User: The target is the regulatory protein MarR from Gordonia, and the binder is a small helical protein.
Target sequence: MPERHEDPLLLQLLRAAQLISDRLAPVLDDCGVTGEQWRVLEVLAAGEGLPMTDLSRLAVLPPASATRAVDRLISLALVYRRADPLDRRRVMVFLSPHGAQTTATVGERRRAIERELAGAIGSRRYLGITDGLDHLIRAQTATGDDAADRSATDLSATDLSATSG
Starting binder sequence: MSKEEMYKEVLKLFVEFAKKRGEEDEEYIFIFFESLSKEDKKILLKSYYEFLKEKGPEAFKKAKKYLKKMEKILEE

Modelled complex:
Amino acid sequence: MPERHEDPLLLQLLRAAQLISDRLAPVLDDCGVTGEQWRVLEVLAAGEGLPMTDLSRLAVLPPASATRAVDRLISLALVYRRADPLDRRRVMVFLSPHGAQTTATVGERRRAIERELAGAIGSRRYLGITDGLDHLIRAQTATGDDAADRSATDLSATDLSATSG
Amino acid sequence: MSKEEMYKEVLKLFVEFAKKRGEEDEEYIFIFFESLSKEDKKILLKSYYEFLKEKGPEAFKKAKKYLKKMEKILEE
């Protein structure tokens, strides 16, 4: 069976993530944030604040790494914490207005990189990748997996973080 | 840009943000203050006093309740 162009899926994902991270790194350096900090910002930009546990899971970061990223982002005035008014033990994390502006600016440049990637391999092929990844992720979280049996952090959050750079 | 200068820009953004929502900017500023380290709290409070001086006595009157809370937190 020929395996040319068919590296194991995990290696393909790690190589692709590294290449994209390398393209984004100069943009993040201009804004003074790391790749891990940017993942937190992107996750927060999709919604209306999140508890730390959800943020850690969605940003694919170990809890300690997510806490350190949030603390640094607070120091940069890009996010803030707010205790839930109904339960002071529950801490929510939000984008600040400054964070929203930074995230929009970096997001614009990230989309330009994605357009370049789509141009390089063709829009149809690019959309096939993103659609395929979406379906794979949903299939692995919807069927056969209880939240208690497998966490997103076990599926290589650390490995993908290790390739960012 | 110094952290004090950054905070003055951040304060302007909170005012704009709160205005768009029909809400009180001084409350958002206080929530942000609460999330900061002790060192950064001191810097923000100094920047906030300078920001309010530029806006005038009515802005001070509006923020007075939260300034007292901020001062109390830094004493603890």
All structures and binding effects discussed here come from computation; none has been measured. Trial 1 is Tyr7Phe, in the binder's first helix. What does losing that hydroxyl do?

Expert: Tyr7Phe is predicted to bind more tightly than the starting design, so it becomes the parent. Tyr7 makes only light contact with the target's Ser75 and Ala77. Phe7 settles more firmly against Ala77. A likely reason is that a purely hydrophobic ring suits the small, nonpolar alanine better than one carrying a polar hydroxyl.

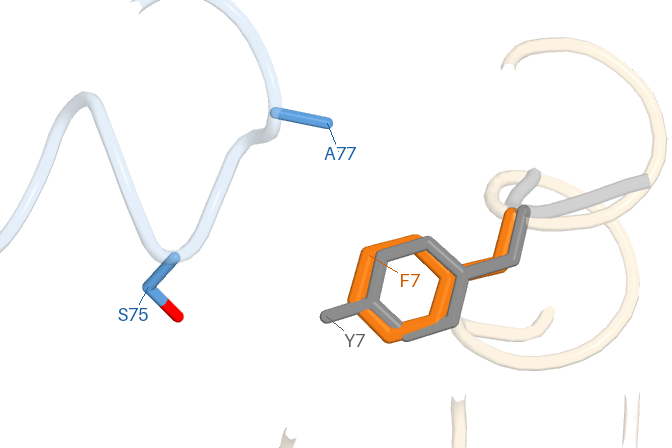
Tyr7Phe beside the target's Ser75 and Ala77, with the old side chain in gray, the new one in orange and the target's residues in blue. Each close-up shows one of several predicted models, with close polar atoms joined by dashes; the text counts only contacts that most of the models share.

User: Trial 2 moves to the second helix: Tyr28Asp. The target has arginines nearby, so how does an acid fare?

Expert: Badly: the swap is predicted to destabilize the complex by a large margin, and the parent stays. Tyr28 only grazes the target's Tyr80, yet with Asp28 the model no longer places the binder with confidence, so there are no new contacts to interpret. A negative charge near Arg82 might look promising on paper. The contacts don't explain why it does so poorly here.

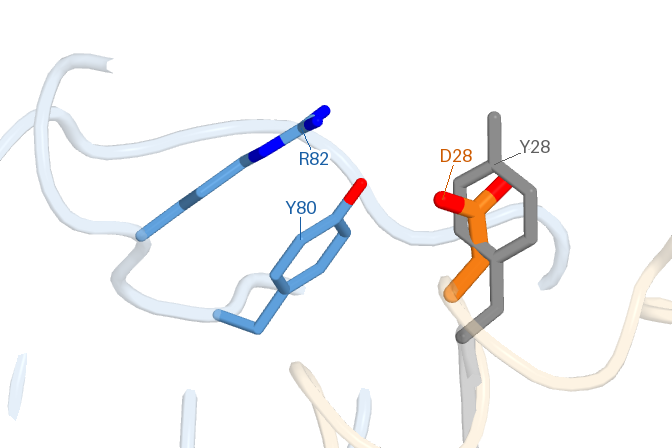
Tyr28Asp, shown with the target's Tyr80 and Arg82.

User: Trial 3 is Asp40Glu in the third helix. It keeps the charge and adds length. Does that matter?

Expert: It does. Predicted affinity is lower than the parent's, so Asp40 remains. Asp40 hydrogen-bonds to the target's Ser75. Glu40 keeps that bond and also presses against the same serine, so the loss can't be blamed on a missing contact. Perhaps the longer side chain fits less comfortably in the same space.

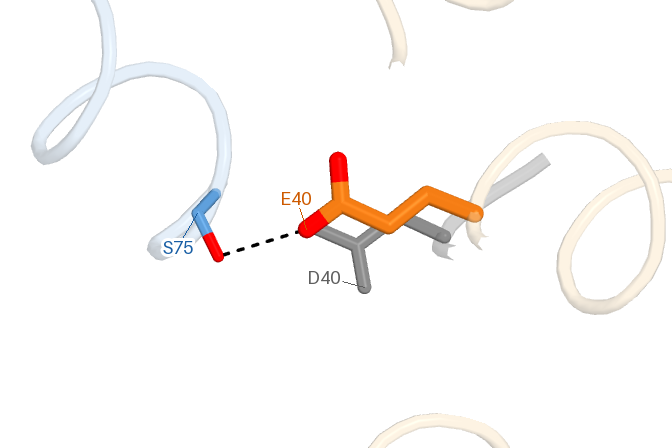
Asp40Glu next to the target's Ser75.

User: Trial 4 trims a side chain in the first helix: Val10Ala. Val10 sits against the target's Ala77 and His98. What happens when it shrinks?

Expert: The smaller residue is predicted to stabilize the complex, and Val10Ala joins the parent. That comes despite a thinner set of contacts: Ala10 touches Ala77 only lightly and no longer rests on His98, while the binder's Leu13 loses its contact with the target's Gln101. One possible reading is that valine was slightly crowded here, but the contacts alone don't show where the gain comes from.

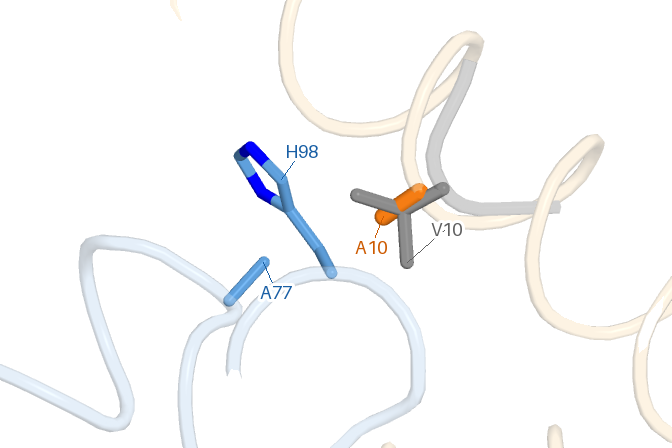
Val10Ala facing the target's Ala77 and His98.

User: Trial 5 returns to position 28 with Tyr28Phe, which keeps the ring and drops the hydroxyl. The same change was made at position 7. Does it carry over?

Expert: No. Here it is predicted to diminish binding, and the parent keeps Tyr28. Phe28 still brushes Tyr80 and now also Arg82, and Leu13 regains its contact with Gln101, so the contacts look no poorer. The likely cost is the lost polar group, since this position lies near a charged arginine rather than against a small nonpolar residue. Polarity can't be the whole story, though, because Asp28 did worse still.

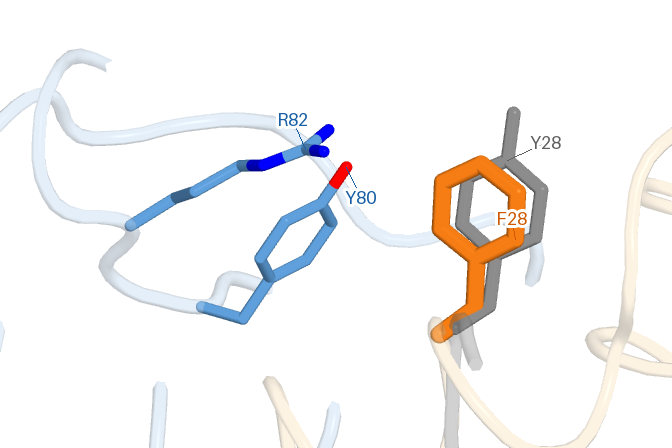
Tyr28Phe near the target's Tyr80 and Arg82.

User: Trial 6 is Leu36Ile, in the loop after the second helix. Leu36 packs against the target's Ile74. Are the two interchangeable?

Expert: Not according to the prediction, which has the swap binding far more weakly than the parent. Leu36 stays. Leucine and isoleucine match in size and greasiness and differ only in where the side chain branches, yet the model loses its confident placement of the complex with Ile36. Nothing in the contacts accounts for so large a drop.

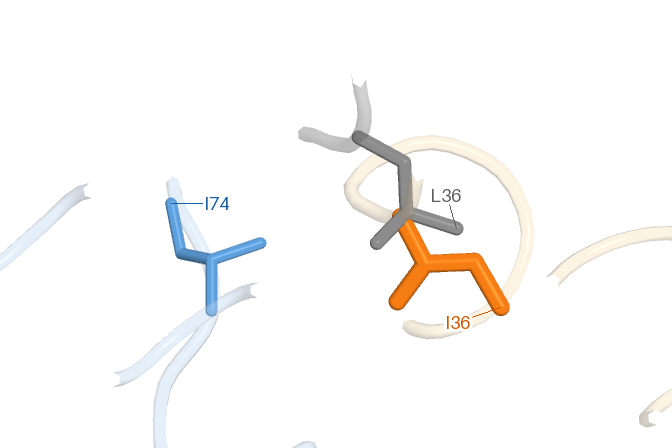
Leu36Ile and the target's Ile74.

User: Trial 7 is Phe14Trp in the first helix. Phe14 already packs on the target's Tyr80, Ser96 and Pro97. Is there room for a larger ring?

Expert: There appears to be. The swap is predicted to boost binding, and Trp14 enters the parent. It packs against the same three target residues as Phe14 did, so no new partner is involved. The gain probably reflects the larger aromatic surface tryptophan offers to the tyrosine and proline.

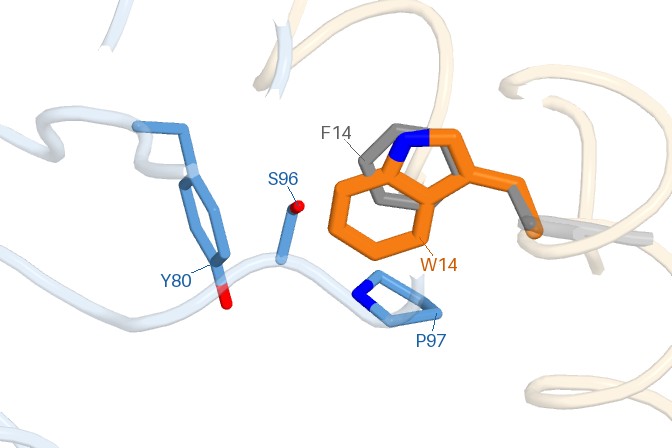
Phe14Trp packed against the target's Tyr80, Ser96 and Pro97.

User: Trial 8 makes four swaps at once: Glu4Lys and Phe17Glu in the first helix, and Tyr28Asn and Ile31Asp in the second. Ile31 packs on the target's Tyr80 and Arg82, and Phe17 on Pro97. What does the set do?

Expert: Together they are predicted to bind more tightly, and all four are carried into the parent. The clearest change is around Arg82. Asp31 still packs on Tyr80 and Arg82 but adds a salt bridge to that arginine, and Asn28 forms a hydrogen bond with it. Opposite charges attract, so an acid is a sensible neighbor for arginine. Glu17 keeps the contact with Pro97, while residue 4 doesn't reach the target before or after.

Other contacts shift too. Phe32 now packs on the target's Ile74 and Tyr80, whereas Lys3 and Asp40 lose their hydrogen bonds to Ser75 and Ser35 leaves Tyr80. Because the swaps came together, the trial can't say which of them helps, or whether one holds the others back.

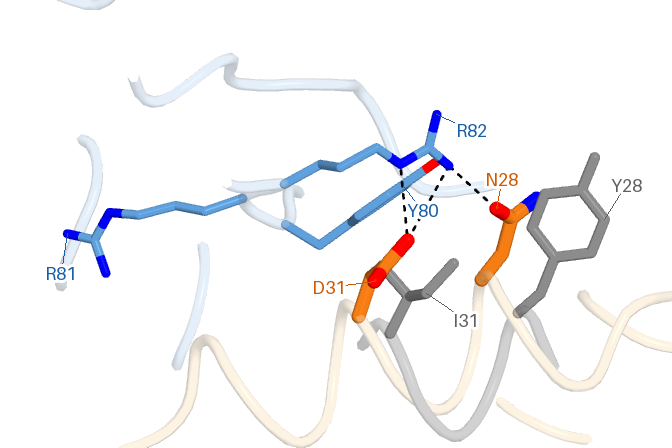
Tyr28Asn and Ile31Asp, two of the four swaps, near the target's Tyr80, Arg81 and Arg82.

User: Trial 9 is Glu24Lys, a charge reversal in the loop between the first two helices. Does the target notice?

Expert: Hardly. Predicted affinity is about the same as the parent's, and Glu24 stays. Neither side chain makes steady contact with the target, which fits the flat result: even a full reversal of charge seems to count for little this far from the interface.

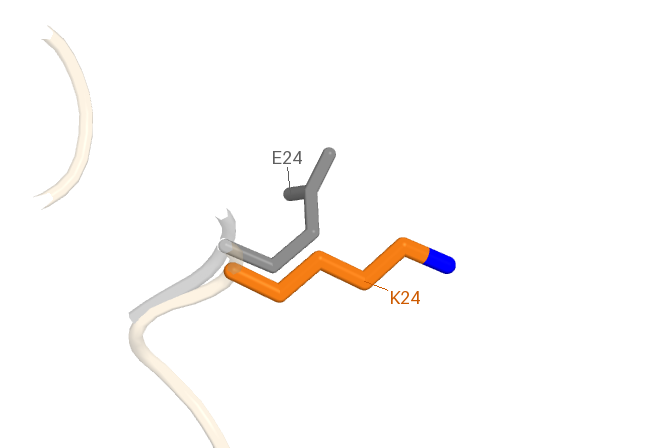
Glu24Lys in the binder's loop, with no target residue close enough to be drawn.

User: Trial 10 is Asp40Met. In the current parent, Asp40 only lightly touches the target's Ser75. Could a greasy side chain do better there?

Expert: It is predicted to destabilize the complex severely, so Asp40 is kept. With Met40 the model finds no placement it trusts. Methionine gives up both the charge and the ability to hydrogen-bond, a poor match for a serine. Taken with the milder loss from Asp40Glu, this suggests that an acid matters here and that the shorter one is preferred.

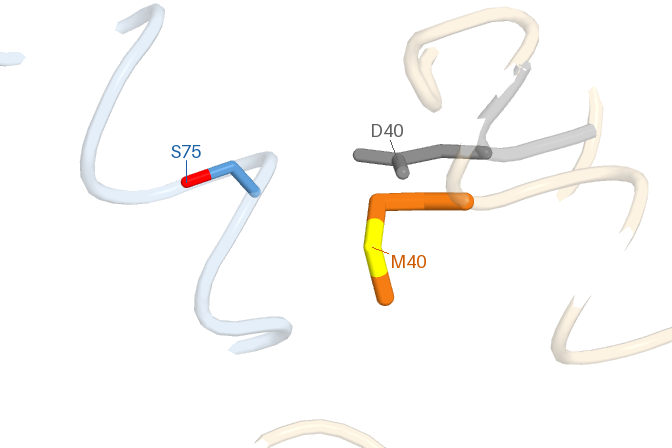
Asp40Met beside the target's Ser75.

User: Trial 11 is Asp25Pro, in the same loop as Glu24. Proline is rigid, so does it disturb anything?

Expert: Not by much: binding is predicted to be essentially unchanged, and the parent stays as it is. Residue 25 doesn't touch the target in either form. Leu13 does lose its packing on the target's Pro97 in this model, but without a noticeable penalty. The loop evidently tolerates the swap.

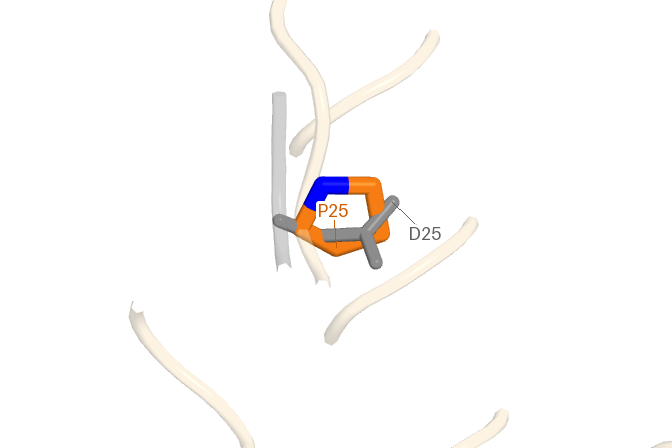
Asp25Pro in the binder's loop, where no target residue lies near enough to be drawn.

User: Trial 12 goes back to the loop position facing Ile74, this time with Leu36Phe. What does an aromatic ring do there?

Expert: It is predicted to bind much more weakly than the parent, so Leu36 survives again. This happens even though Phe36 packs on both Ile74 and the target's Ala77. Around it, Ala10 gains His98, Ser35 gains Tyr80, and Phe32 trades Ile74 for Ser96. The bulkier ring may be pushing its neighbors out of a better arrangement. More contact is clearly not the same as better predicted binding.

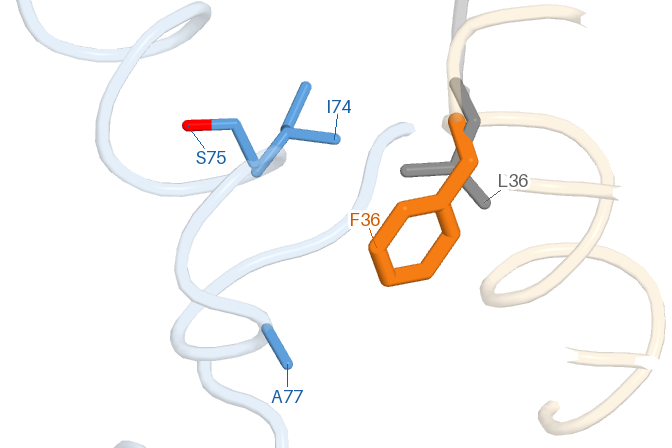
Leu36Phe with the target's Ile74, Ser75 and Ala77.

User: Trial 13 is Pro57Glu, at the start of the binder's last helix. Does it have any effect?

Expert: Almost none; the predicted affinity matches the parent's, and Pro57 remains. The residue is away from the target both before and after the swap, so there is no direct contact to gain or lose.

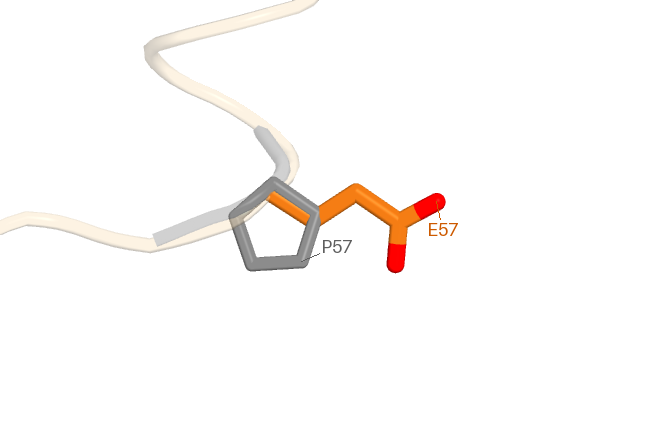
Pro57Glu in the binder's last helix, with no target residue close enough to be drawn.

User: Trial 14 is Trp14Ser, replacing the large ring against Tyr80, Ser96 and Pro97 with a small polar side chain. How much rests on that ring?

Expert: A great deal, it seems. The swap is predicted to diminish binding sharply, and Trp14 stays. The model can't place the complex confidently with Ser14. Serine is too small and too polar to replace the aromatic packing, which agrees with the earlier gain from Phe14Trp.

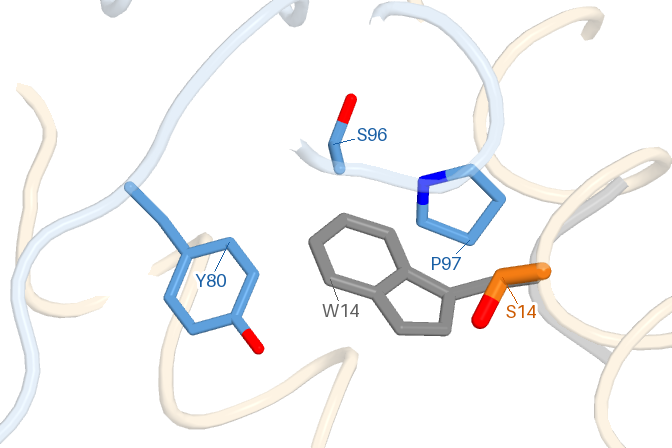
Trp14Ser at the target's Tyr80, Ser96 and Pro97.

User: Trial 15 is Phe32Val in the second helix. Phe32 packs on the target's Ile74, Ala77 and Tyr80. Is valine greasy enough to stand in?

Expert: No, predicted affinity is far lower, and the parent keeps Phe32. Valine is hydrophobic but much smaller and has no ring, so it probably can't cover the same three residues. With Val32 the model gives no reliable placement, so what replaces those contacts can't be read.

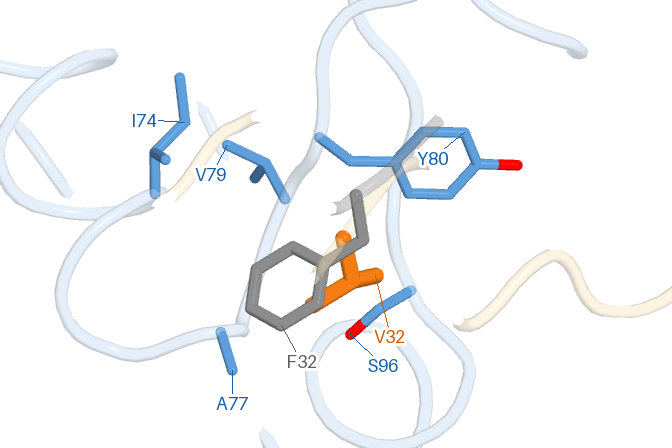
Phe32Val among the target's Ile74, Ala77, Val79, Tyr80 and Ser96.

User: Trial 16 is Ser35Glu. Ser35 packs on the target's Ile74, and its side chain hydrogen-bonds to the backbone of the target's Arg81. Does a longer, charged side chain work?

Expert: This one is predicted to destabilize the complex strongly, so Ser35 is retained. Glu35 leaves the model without a confident placement. The added size and charge probably suit the spot beside the hydrophobic Ile74 poorly, and having an arginine nearby doesn't rescue it.

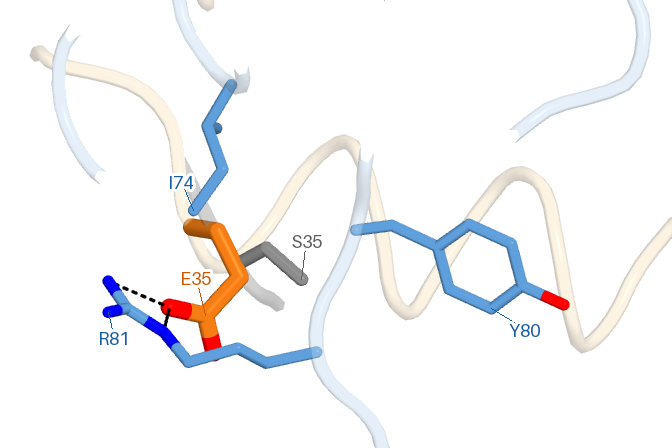
Ser35Glu near the target's Ile74, Tyr80 and Arg81.

User: Trial 17 is Asn28Ile, which tests one of the four swaps from trial 8. Asn28 hydrogen-bonds to Arg82. What if that position turns greasy?

Expert: The complex is predicted to bind more weakly, and Asn28 holds its place in the parent. Ile28 only skims Tyr80 and Arg82 and can't form the hydrogen bond. Lys3 and Asp40 both regain their bonds to Ser75, but that doesn't make up the difference. So asparagine is favored over isoleucine here, although this doesn't show how it compares with the original tyrosine in the same setting.

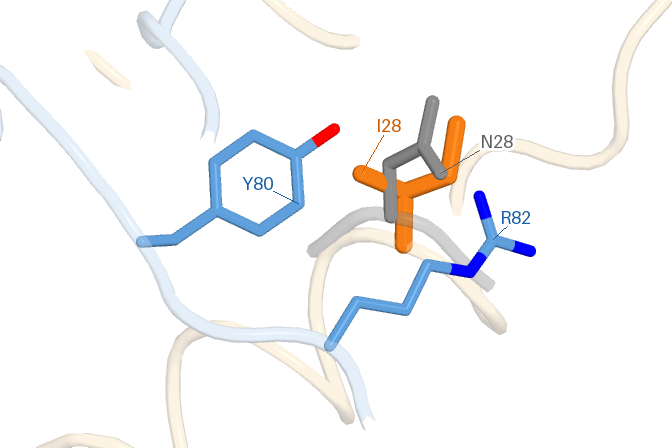
Asn28Ile beside the target's Tyr80 and Arg82.

User: Trial 18 is Leu36Ser, a small polar residue at the loop position that packs on Ile74. What does it do?

Expert: Surprisingly little: binding is predicted to stay about level with the parent, which is left unchanged. Ser36 touches Ile74 only lightly, while Ser35 picks up contact with Tyr80, perhaps offsetting some of the loss. Leucine's greasy contact therefore doesn't seem essential, which makes the large drops with isoleucine and phenylalanine look like problems of shape or fit rather than of too little hydrophobicity.

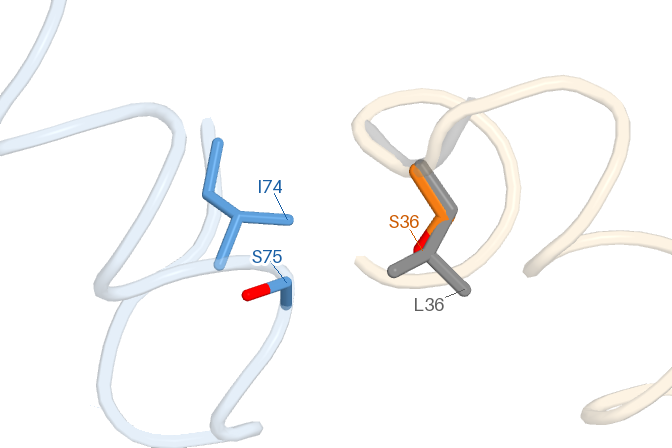
Leu36Ser with the target's Ile74 and Ser75.

User: Which design comes out best overall?

Expert: The parent formed in trial 8, which carries Tyr7Phe, Val10Ala and Phe14Trp along with Glu4Lys, Phe17Glu, Tyr28Asn and Ile31Asp. It is predicted to bind far more tightly than the starting design, and its modelled interface is confident.
Final binder sequence: MSKKEMFKEALKLWVEEAKKRGEEDEENIFDFFESLSKEDKKILLKSYYEFLKEKGPEAFKKAKKYLKKMEKILEE

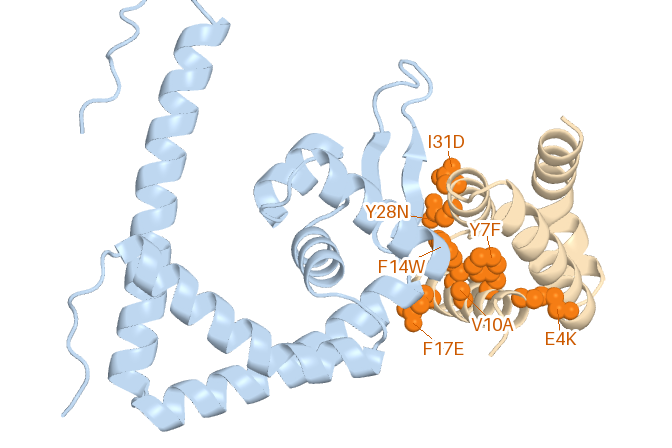
The whole final complex, with the target in pale blue, the binder in pale orange and the side chains that differ from the start as orange spheres.

User: So what does this target want from a binder?

Expert: The predictions favor a hydrophobic first helix. Position 14 wants a large aromatic, with tryptophan ahead of phenylalanine and serine very poor, to cover Tyr80, Ser96 and Pro97. Position 7 prefers phenylalanine to tyrosine against Ala77, and position 10 prefers alanine to valine. Met6 and Leu13 also pack on the target, at Leu76 and around Pro97, but neither was varied.

On the second helix, phenylalanine at 32 looks important and valine is a poor substitute. Position 35 favors a small serine over glutamate. Near Arg82, Asp31 with its salt bridge and Asn28 with its hydrogen bond make chemical sense, but Asp31 was only tried as part of a group, so its own share is unknown. At 28, avoid isoleucine; in earlier parents, phenylalanine and especially aspartate also lost to tyrosine.

Position 36 accepts leucine or serine but not isoleucine or phenylalanine. Position 40 favors aspartate, with glutamate weaker and methionine much worse. Swaps at 24, 25 and 57, away from the target, change little. Above all, don't judge a swap by contact alone: Val10Ala gains while touching less, and Leu36Phe loses while touching more.